Designing a minibinder for a Tissierellia CoA-binding protein

A phenylalanine on a helix, next in sequence to a glutamate and an arginine, marks the binding site on this CoA-binding protein from a Tissierellia bacterium.

Target sequence: MKELIEKALEKKKWAVVGASGNAERFGYKILKHLDRLGYEVYPVNPNYDQISTHKCYPTVGDIPGGVDVVNVVVNPKLSKAMLEEGDFSELSALWFQPGSFNDETIELAKQKNPNVIHGHCVLVEAPPNY

Starting binder, 65 residues: SDDDDDDEEEEVDFIEQLEALIDQIEREGKPTEWLIRLMREAFEDDMKRKEFNEELYRRFLELIQ

Predicted structure:
């Protein structure tokens, strides 16, 4: 897991599934954090057209040119729905935040891509650049 | 119930995610100053809600000593 996390953090293009315009939500905090670190971030949430300075996409599949890492910040039911509708085979990692997965979610995710990160929060793993 | 009925099922549970953050830091090491500030802000936001988790906040305070 540690090596997969390190490799994921080296990638440039990130989707944040469950990104939010509400600063009290972790979807906002994660999006803003990755943006500050210099990642190319793509918020994914069908309830928004734009979050901050970023165009917001209804699904990961709608992101032009794709992404390297998908960070998932929605409940397990929506995580499963995301996995059932998309093609994730080309990702460097599928990264599930705490509270976004259950055993079924992870089992399905591994069928879509072997590079699944779970049980680790990106806010802990990706500290500010220094 | 506030946990179940407050909003859509679209987002992760706020308290569950805070608890998972604390669990991870307790297991893996000390947080950065930036993460401490972020978590402090999250707990301040949580204090505005009727469901403030005092025990979780005390665990956070122990981490930053």
């Amino acid at each position: 897991m540690k090596e997969l996390i390190e490799k994921a953090l080296e990638k440039k293009k990130w989707a944040v599934v469950g990104a939010s315009g509400n600063a009290e939500r972790f979807g906002y905090k994660i999006l803003k954090h990755l943006d500050r670190l210099g990642y190319e971030v793509y918020p994914v949430n069908p309830n928004y057209d734009q979050i901050s300075t970023h165009k917001c996409y209804p699904t990961v599949g709608d992101i032009p040119g794709g992404v390297d890492v998908v960070n998932v910040v929605v409940n397990p039911k929506l995580s499963k729905a995301m996995l059932e509708e998309g093609d994730f085979s080309e990702l460097s990692a599928l990264w599930f935040q705490p509270g976004s997965f259950n055993d079924e979610t992870i089992e399905l995710a591994k069928q879509k891509n072997p590079n699944v990160i779970h049980g680790h929060c990106v806010l802990v793993e990706a500290p500010p650049n220094y | 119930s506030d946990d179940d009925d407050d909003d859509e099922e679209e987002e992760v549970d706020f308290i569950e995610q805070l608890e998972a953050l604390i669990d991870q830091i307790e297991r893996e090491g000390k947080p950065t100053e930036w993460l401490i500030r972020l978590m402090r802000e999250a707990f301040e936001d949580d204090m505005k809600r009727k469901e403030f988790n005092e025990e979780l906040y005390r665990r956070f305070l122990e981490l930053i000593q």

All structures here are computed, and every effect on binding is judged from a prediction of the interface rather than measured.

The binder starts with three helices. The first, with the loop after it, lies along target Val73 to Asn75. The second covers target Phe26, and the third reaches target His33 and Pro128. Changes are always to the binder, and each design is made from the running best, initially the starting sequence.

Design 1 puts asparagine in place of Glu9, phenylalanine in place of Leu21 and threonine in place of Leu38. The originals touch target Asn75, Phe26 with Cys121, and Lys29, respectively. The modelled interaction gets weaker, and the changes are dropped. The binder cannot be placed reliably, so contacts offer no explanation.

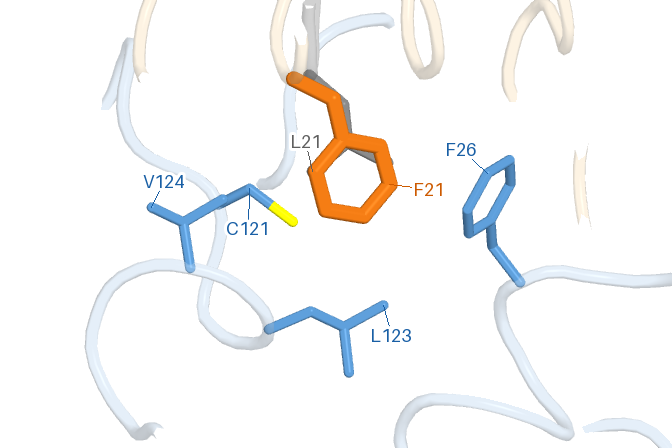
Phenylalanine in place of Leu21 near target Phe26 and Cys121, with the old side chain gray, the new one orange and target residues blue. Dashes in these pictures mark polar contacts in a single prediction; the discussion ignores those that don't recur across predictions.

Design 2 has tyrosine in place of Glu10, proline in place of Val12 and phenylalanine in place of Trp34. Glu10 meets target Asn47, Asn75 and Leu78; Val12 sits against target Val73, Val74, Gly99 and Ser100; Trp34 touches target His33, Leu123 and Pro128. Together the changes are expected to enhance affinity greatly, making this the running best. Tyr10 keeps the backbone hydrogen bond to target Asn75 and spreads across target Gly18, Asn45, Pro46, Val74 and Leu78. Pro12 retains valine's partners, and Phe34 holds target His33 and Pro128. Broader packing and a stiffer loop may both help, though no change is isolated.

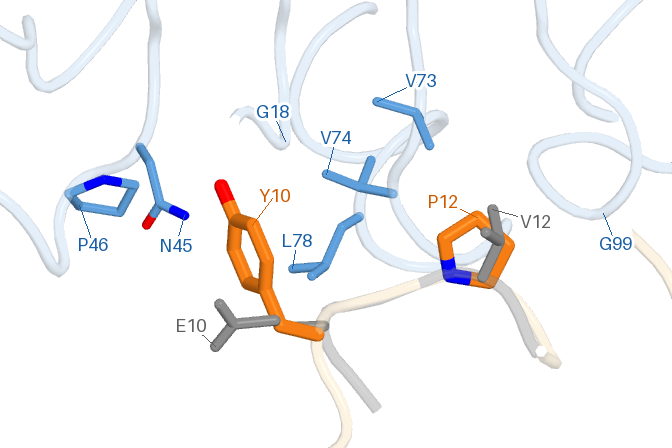
Tyrosine in place of Glu10 and proline in place of Val12, with target Pro46, Val73, Val74 and Leu78.

Design 3 tries leucine in place of Pro12, beside target Val73 and Gly99, and threonine in place of Glu28, which pairs with target Lys2 but lies near target Glu125. Predicted affinity falls, and neither is kept. Leu12 adds backbone hydrogen bonds to target Arg25 and Val73, but binder residues 9 and 10 lose theirs to target Asn75, and Thr28 makes no lasting contact. Leucine may rearrange the loop at its neighbours' expense.

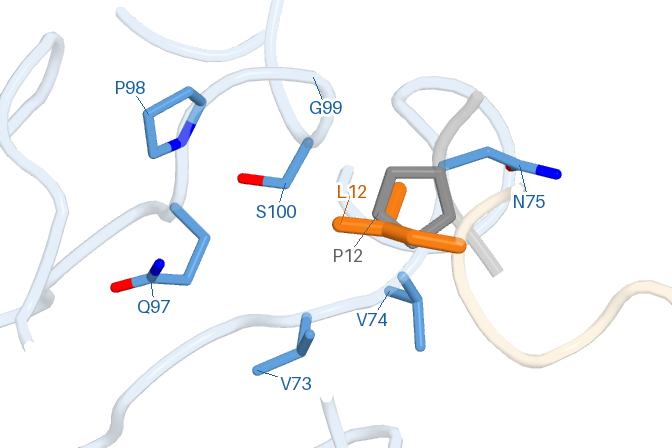
Leucine in place of Pro12, with target Val73, Asn75 and Gly99.

Design 4 makes one change, methionine in place of Gln17, which rests against target Phe26. This is expected to reduce affinity, so glutamine stays. Methionine adds target Pro98, while binder Leu18 and Leu21 reach target Phe26. These extra contacts do not explain the loss.

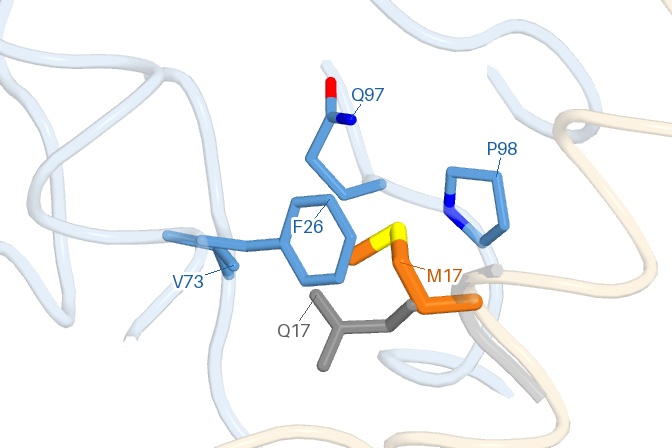
Methionine in place of Gln17, with target Phe26 and Pro98.

Design 5 introduces glutamine in place of Asp3, which has no regular partner, and serine in place of Glu11, which leans on target Arg25. The modelled interaction gets stronger, and both carry forward. Neither new residue makes much contact, but binder Asp7 now hydrogen bonds to target Ser20 and Tyr48, and binder Glu8 pairs with target Arg25. Thinning this crowd of acidic residues may let the remaining ones settle better.

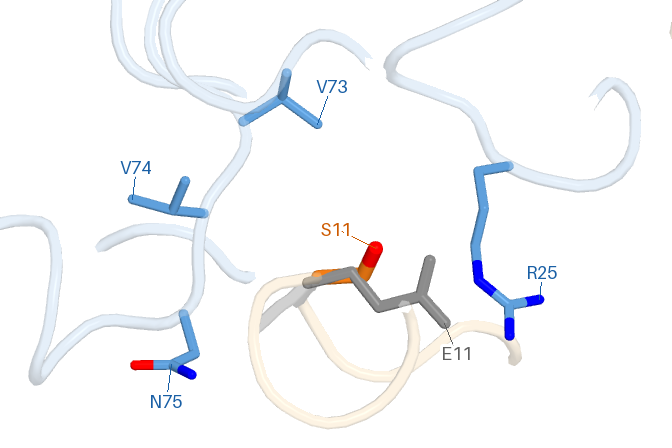
Serine in place of Glu11, with target Arg25 and Val73 to Asn75.

Design 6 puts methionine in place of Gln17, against target Phe26, in this new background. Predicted affinity drops, and the running best stands. Methionine touches target Phe26 and Val73, while binder Pro12 leaves target Ser100, suggesting a disturbed loop.

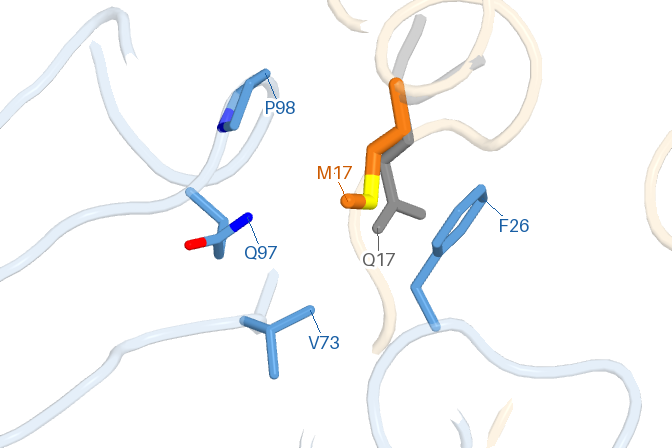
Methionine in place of Gln17, with target Phe26 and Val73.

Design 7 combines alanine in place of Glu16, methionine in place of Phe34 and valine in place of Leu35. The originals contact target Gly99, His33 with Pro128, and Val124, respectively. The modelled interaction gets much weaker, and all are discarded. Ala16 loses contact, Met34 keeps only target Pro128, and Val35 merely grazes target Leu123. Lost packing at any of these positions could be responsible.

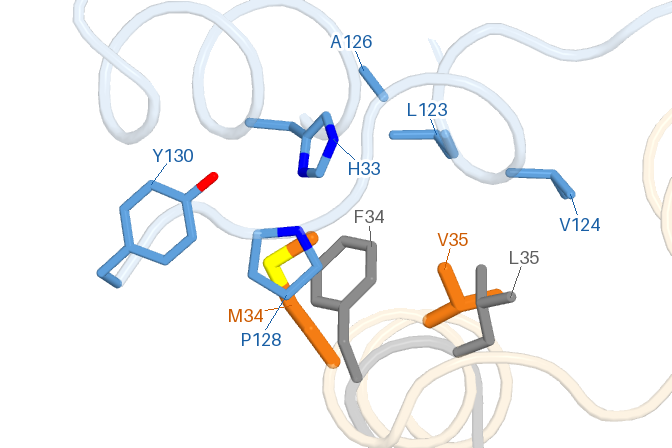
Methionine in place of Phe34 and valine in place of Leu35, with target His33, Val124 and Pro128.

Design 8 uses leucine in place of Tyr10, valine in place of Ser11 and isoleucine in place of Phe14. Tyr10 covers target Pro46 and Leu78, Ser11 brushes target Arg25, and Phe14 meets target Phe26. The set is expected to reduce affinity and is not kept. Leu10 holds target Asn75 and Leu78 but loses Pro46, while Val11 and Ile14 contact target Arg25 and Phe26, respectively. Binder Pro12 leaves target Ser100, perhaps because branched side chains on either side constrain the loop.

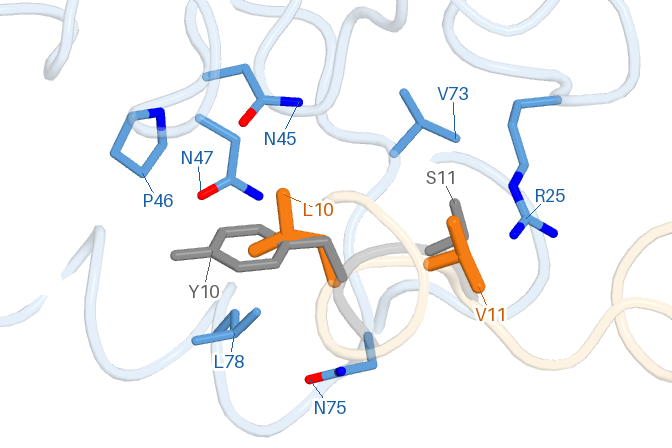
Leucine in place of Tyr10 and valine in place of Ser11, with target Arg25, Pro46 and Leu78.

Design 9 has only histidine in place of Phe14, a neighbour of target Phe26. Predicted affinity rises, giving a new running best. His14 just skims target Glu24 and Phe26, so the contacts leave the gain unexplained. A more polar ring may suit this charged edge.

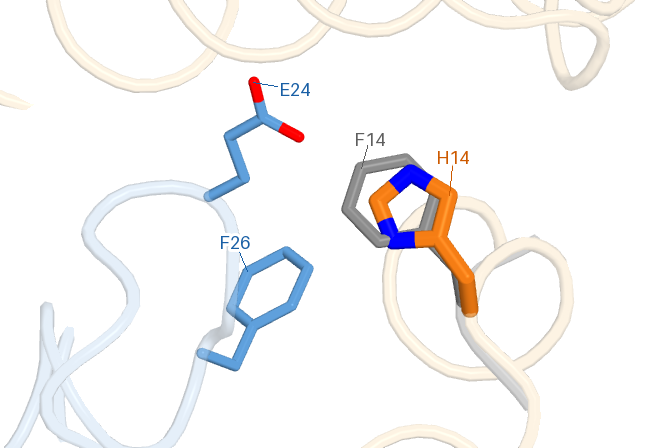
Histidine in place of Phe14, with target Glu24 and Phe26.

Design 10 brings isoleucine in place of Asp6, alanine in place of Glu8 and arginine in place of Lys48. Only Glu8 has a consistent partner, target Arg25. The changes are expected to enhance affinity, and all are retained. Ile6 lies against target Asn47, Arg48 forms a salt bridge with target Glu24, and binder Leu18 reaches target Phe26. These gains plausibly outweigh the salt bridge lost at position 8.

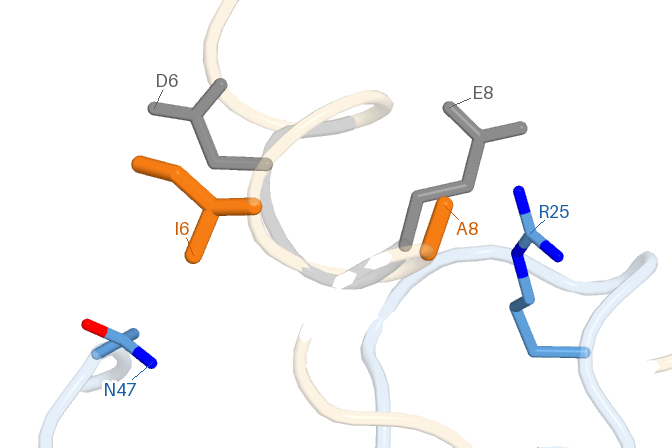
Alanine in place of Glu8 and isoleucine in place of Asp6, with target Arg25 and Asn47.

Design 11 pairs methionine in place of Gln17, on target Phe26, with aspartate in place of Glu41, which grazes target Lys29. The modelled interaction weakens, and neither stays. Met17 adds target Pro98, Asp41 has no stable partner, and binder Pro12 loses target Ser100, again hinting at a displaced loop.

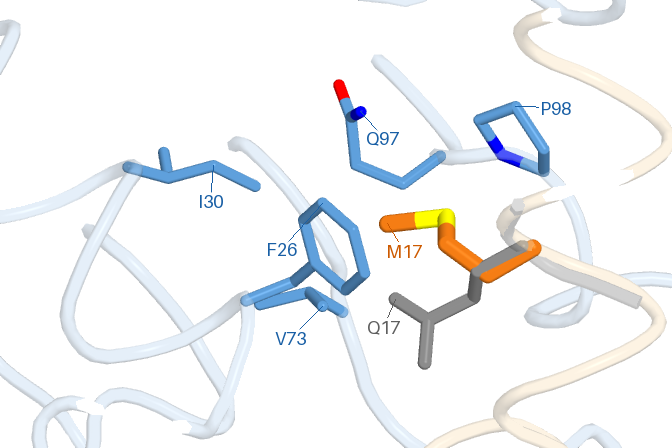
Methionine in place of Gln17, with target Phe26, Ile30 and Pro98.

Design 12 puts tyrosine in place of Asp4, alanine in place of Phe34 and glutamate in place of Asp45. Asp4 hydrogen bonds to target Asn22, Phe34 covers target His33, Leu123 and Pro128, and Asp45 abuts target Glu24. Predicted affinity falls sharply, leaving the running best unchanged. Tyr4 loses contact, and Ala34 touches only target Pro128 and Tyr130. Glu45 pairs with target Lys29, but binder Arg48 loses its bridge to target Glu24. Removing the ring at position 34 is one likely cost among several.

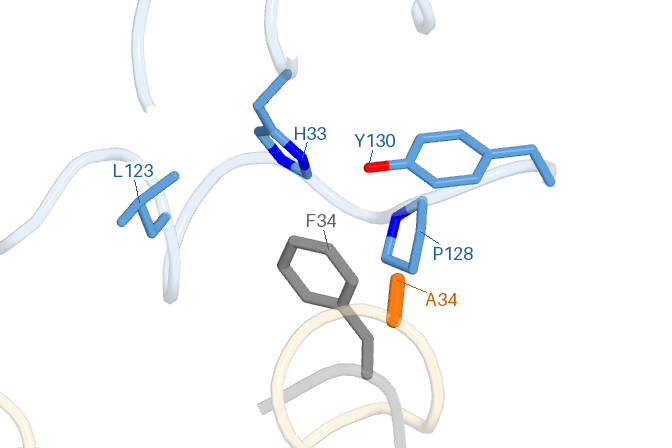
Alanine in place of Phe34, with target His33, Leu123, Pro128 and Tyr130.

Design 13 has valine in place of Pro12, arginine in place of Ala20 and isoleucine in place of Phe34. The originals sit on the target's Val73 patch, Pro98 and His33 patch, respectively. A large loss of affinity is predicted, and the set is dropped. Val12 and Arg20 keep the same partners, whereas Ile34 loses target His33 and Leu123. That points toward position 34, though a looser loop or bulky arginine could contribute.

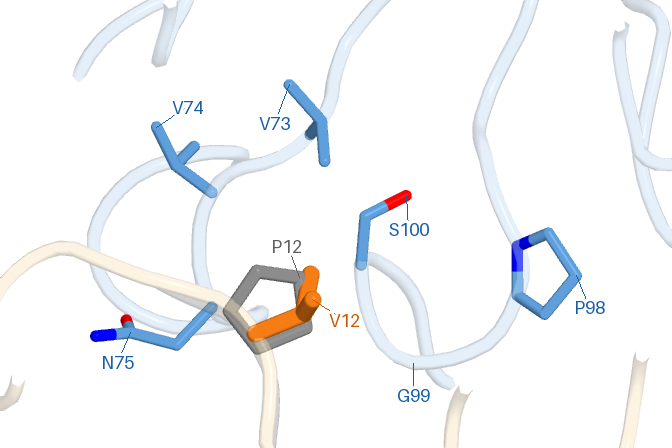
Valine in place of Pro12, with target Val73, Val74, Gly99 and Ser100.

Design 14 tests aspartate in place of Glu41 alone, at the fringe of target Lys29. The modelled interaction is about the same, and glutamate stays. Asp41 makes no lasting contact, so the position seems unimportant, which implicates methionine in design 11.

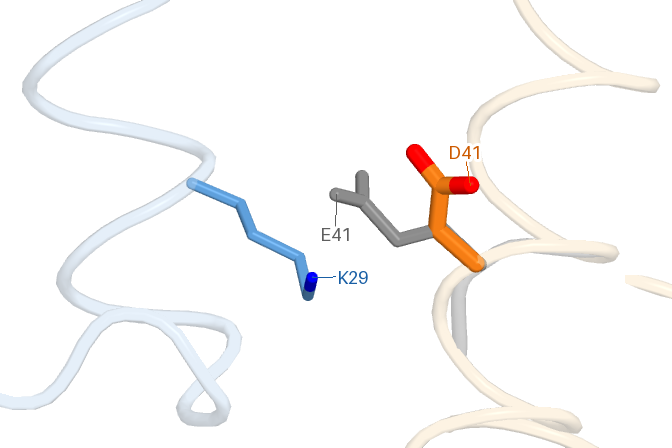
Aspartate in place of Glu41, with target Lys29.

Design 15 returns to methionine in place of Gln17, beside target Phe26. It is expected to reduce affinity and is not adopted. Methionine adds target Val73, and binder Pro12 leaves target Ser100. Design 4 loses ground without that loop shift, so a more general inference is that this spot prefers a polar amide.

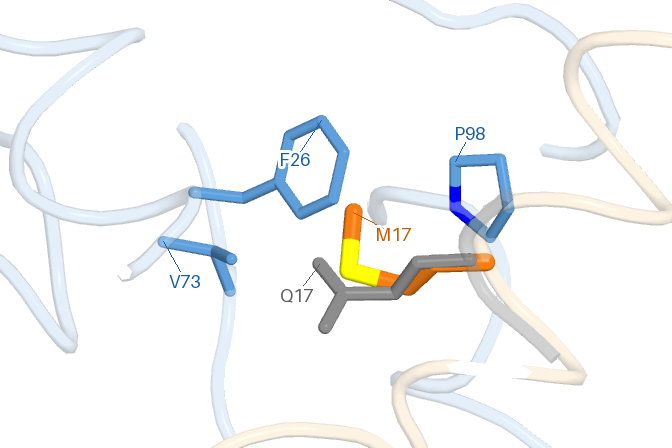
Methionine in place of Gln17, with target Phe26, Val73 and Pro98.

Design 16 tries tyrosine in place of Gln3, leucine in place of Ile6 and leucine in place of Tyr10. Gln3 touches target Tyr48, Ile6 target Asn47, and Tyr10 target Pro46, Val74, Asn75 and Leu78. Predicted affinity is essentially unchanged, and the running best stands. Tyr3 loses contact, but Leu6 reaches target Tyr48 and makes a backbone hydrogen bond with target Asn47. Leu10 keeps its bond to target Asn75 and meets target Gly18, Val74 and Leu78, suggesting that a ring is not essential there.

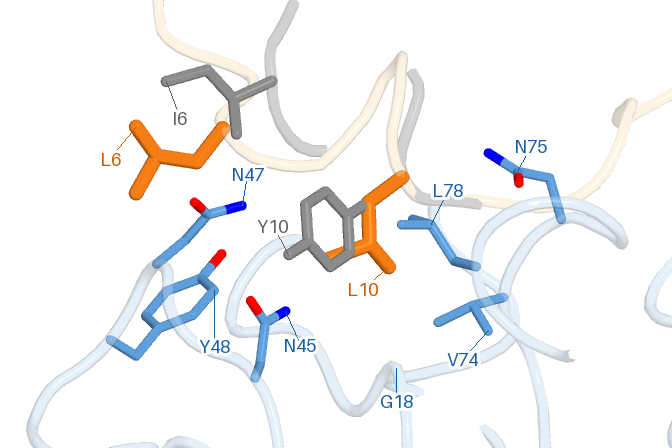
Leucine in place of both Tyr10 and Ile6, with target Asn47, Tyr48, Asn75 and Leu78.

The best overall is design 10, predicted to bind far more strongly than the start. It carries the new residues Gln3, Ile6, Ala8, Tyr10, Ser11, Pro12, His14, Phe34 and Arg48.

Final sequence: SDQDDIDAEYSPDHIEQLEALIDQIEREGKPTEFLIRLMREAFEDDMRRKEFNEELYRRFLELIQ

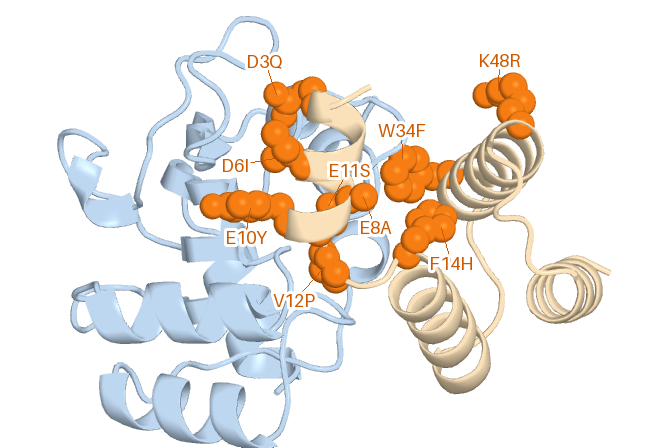
The final complex, with the target pale blue, the binder pale orange and side chains that differ from the start as orange spheres.

The predictions favor a binder whose residues 9 and 10 make backbone hydrogen bonds with target Asn75, with a large hydrophobic side chain at 10 and proline at 12 against target Val73, Val74, Gly99 and Ser100. They also favor an aromatic ring at 34 against target His33 and Pro128. Every design without it loses that histidine contact and much predicted affinity. A less acidic first helix and arginine at 48, facing target Glu24, also appear helpful, although all these preferences come from combined changes.

Single changes support glutamine over methionine at 17 and histidine over phenylalanine at 14, both beside target Phe26. Binder Gln24, hydrogen bonded to target Cys121 and Glu125, looks worth keeping but is untested. The predictions argue against removing the ring at 34, replacing the loop proline, or assuming that more hydrophobic contact around target Phe26 will help.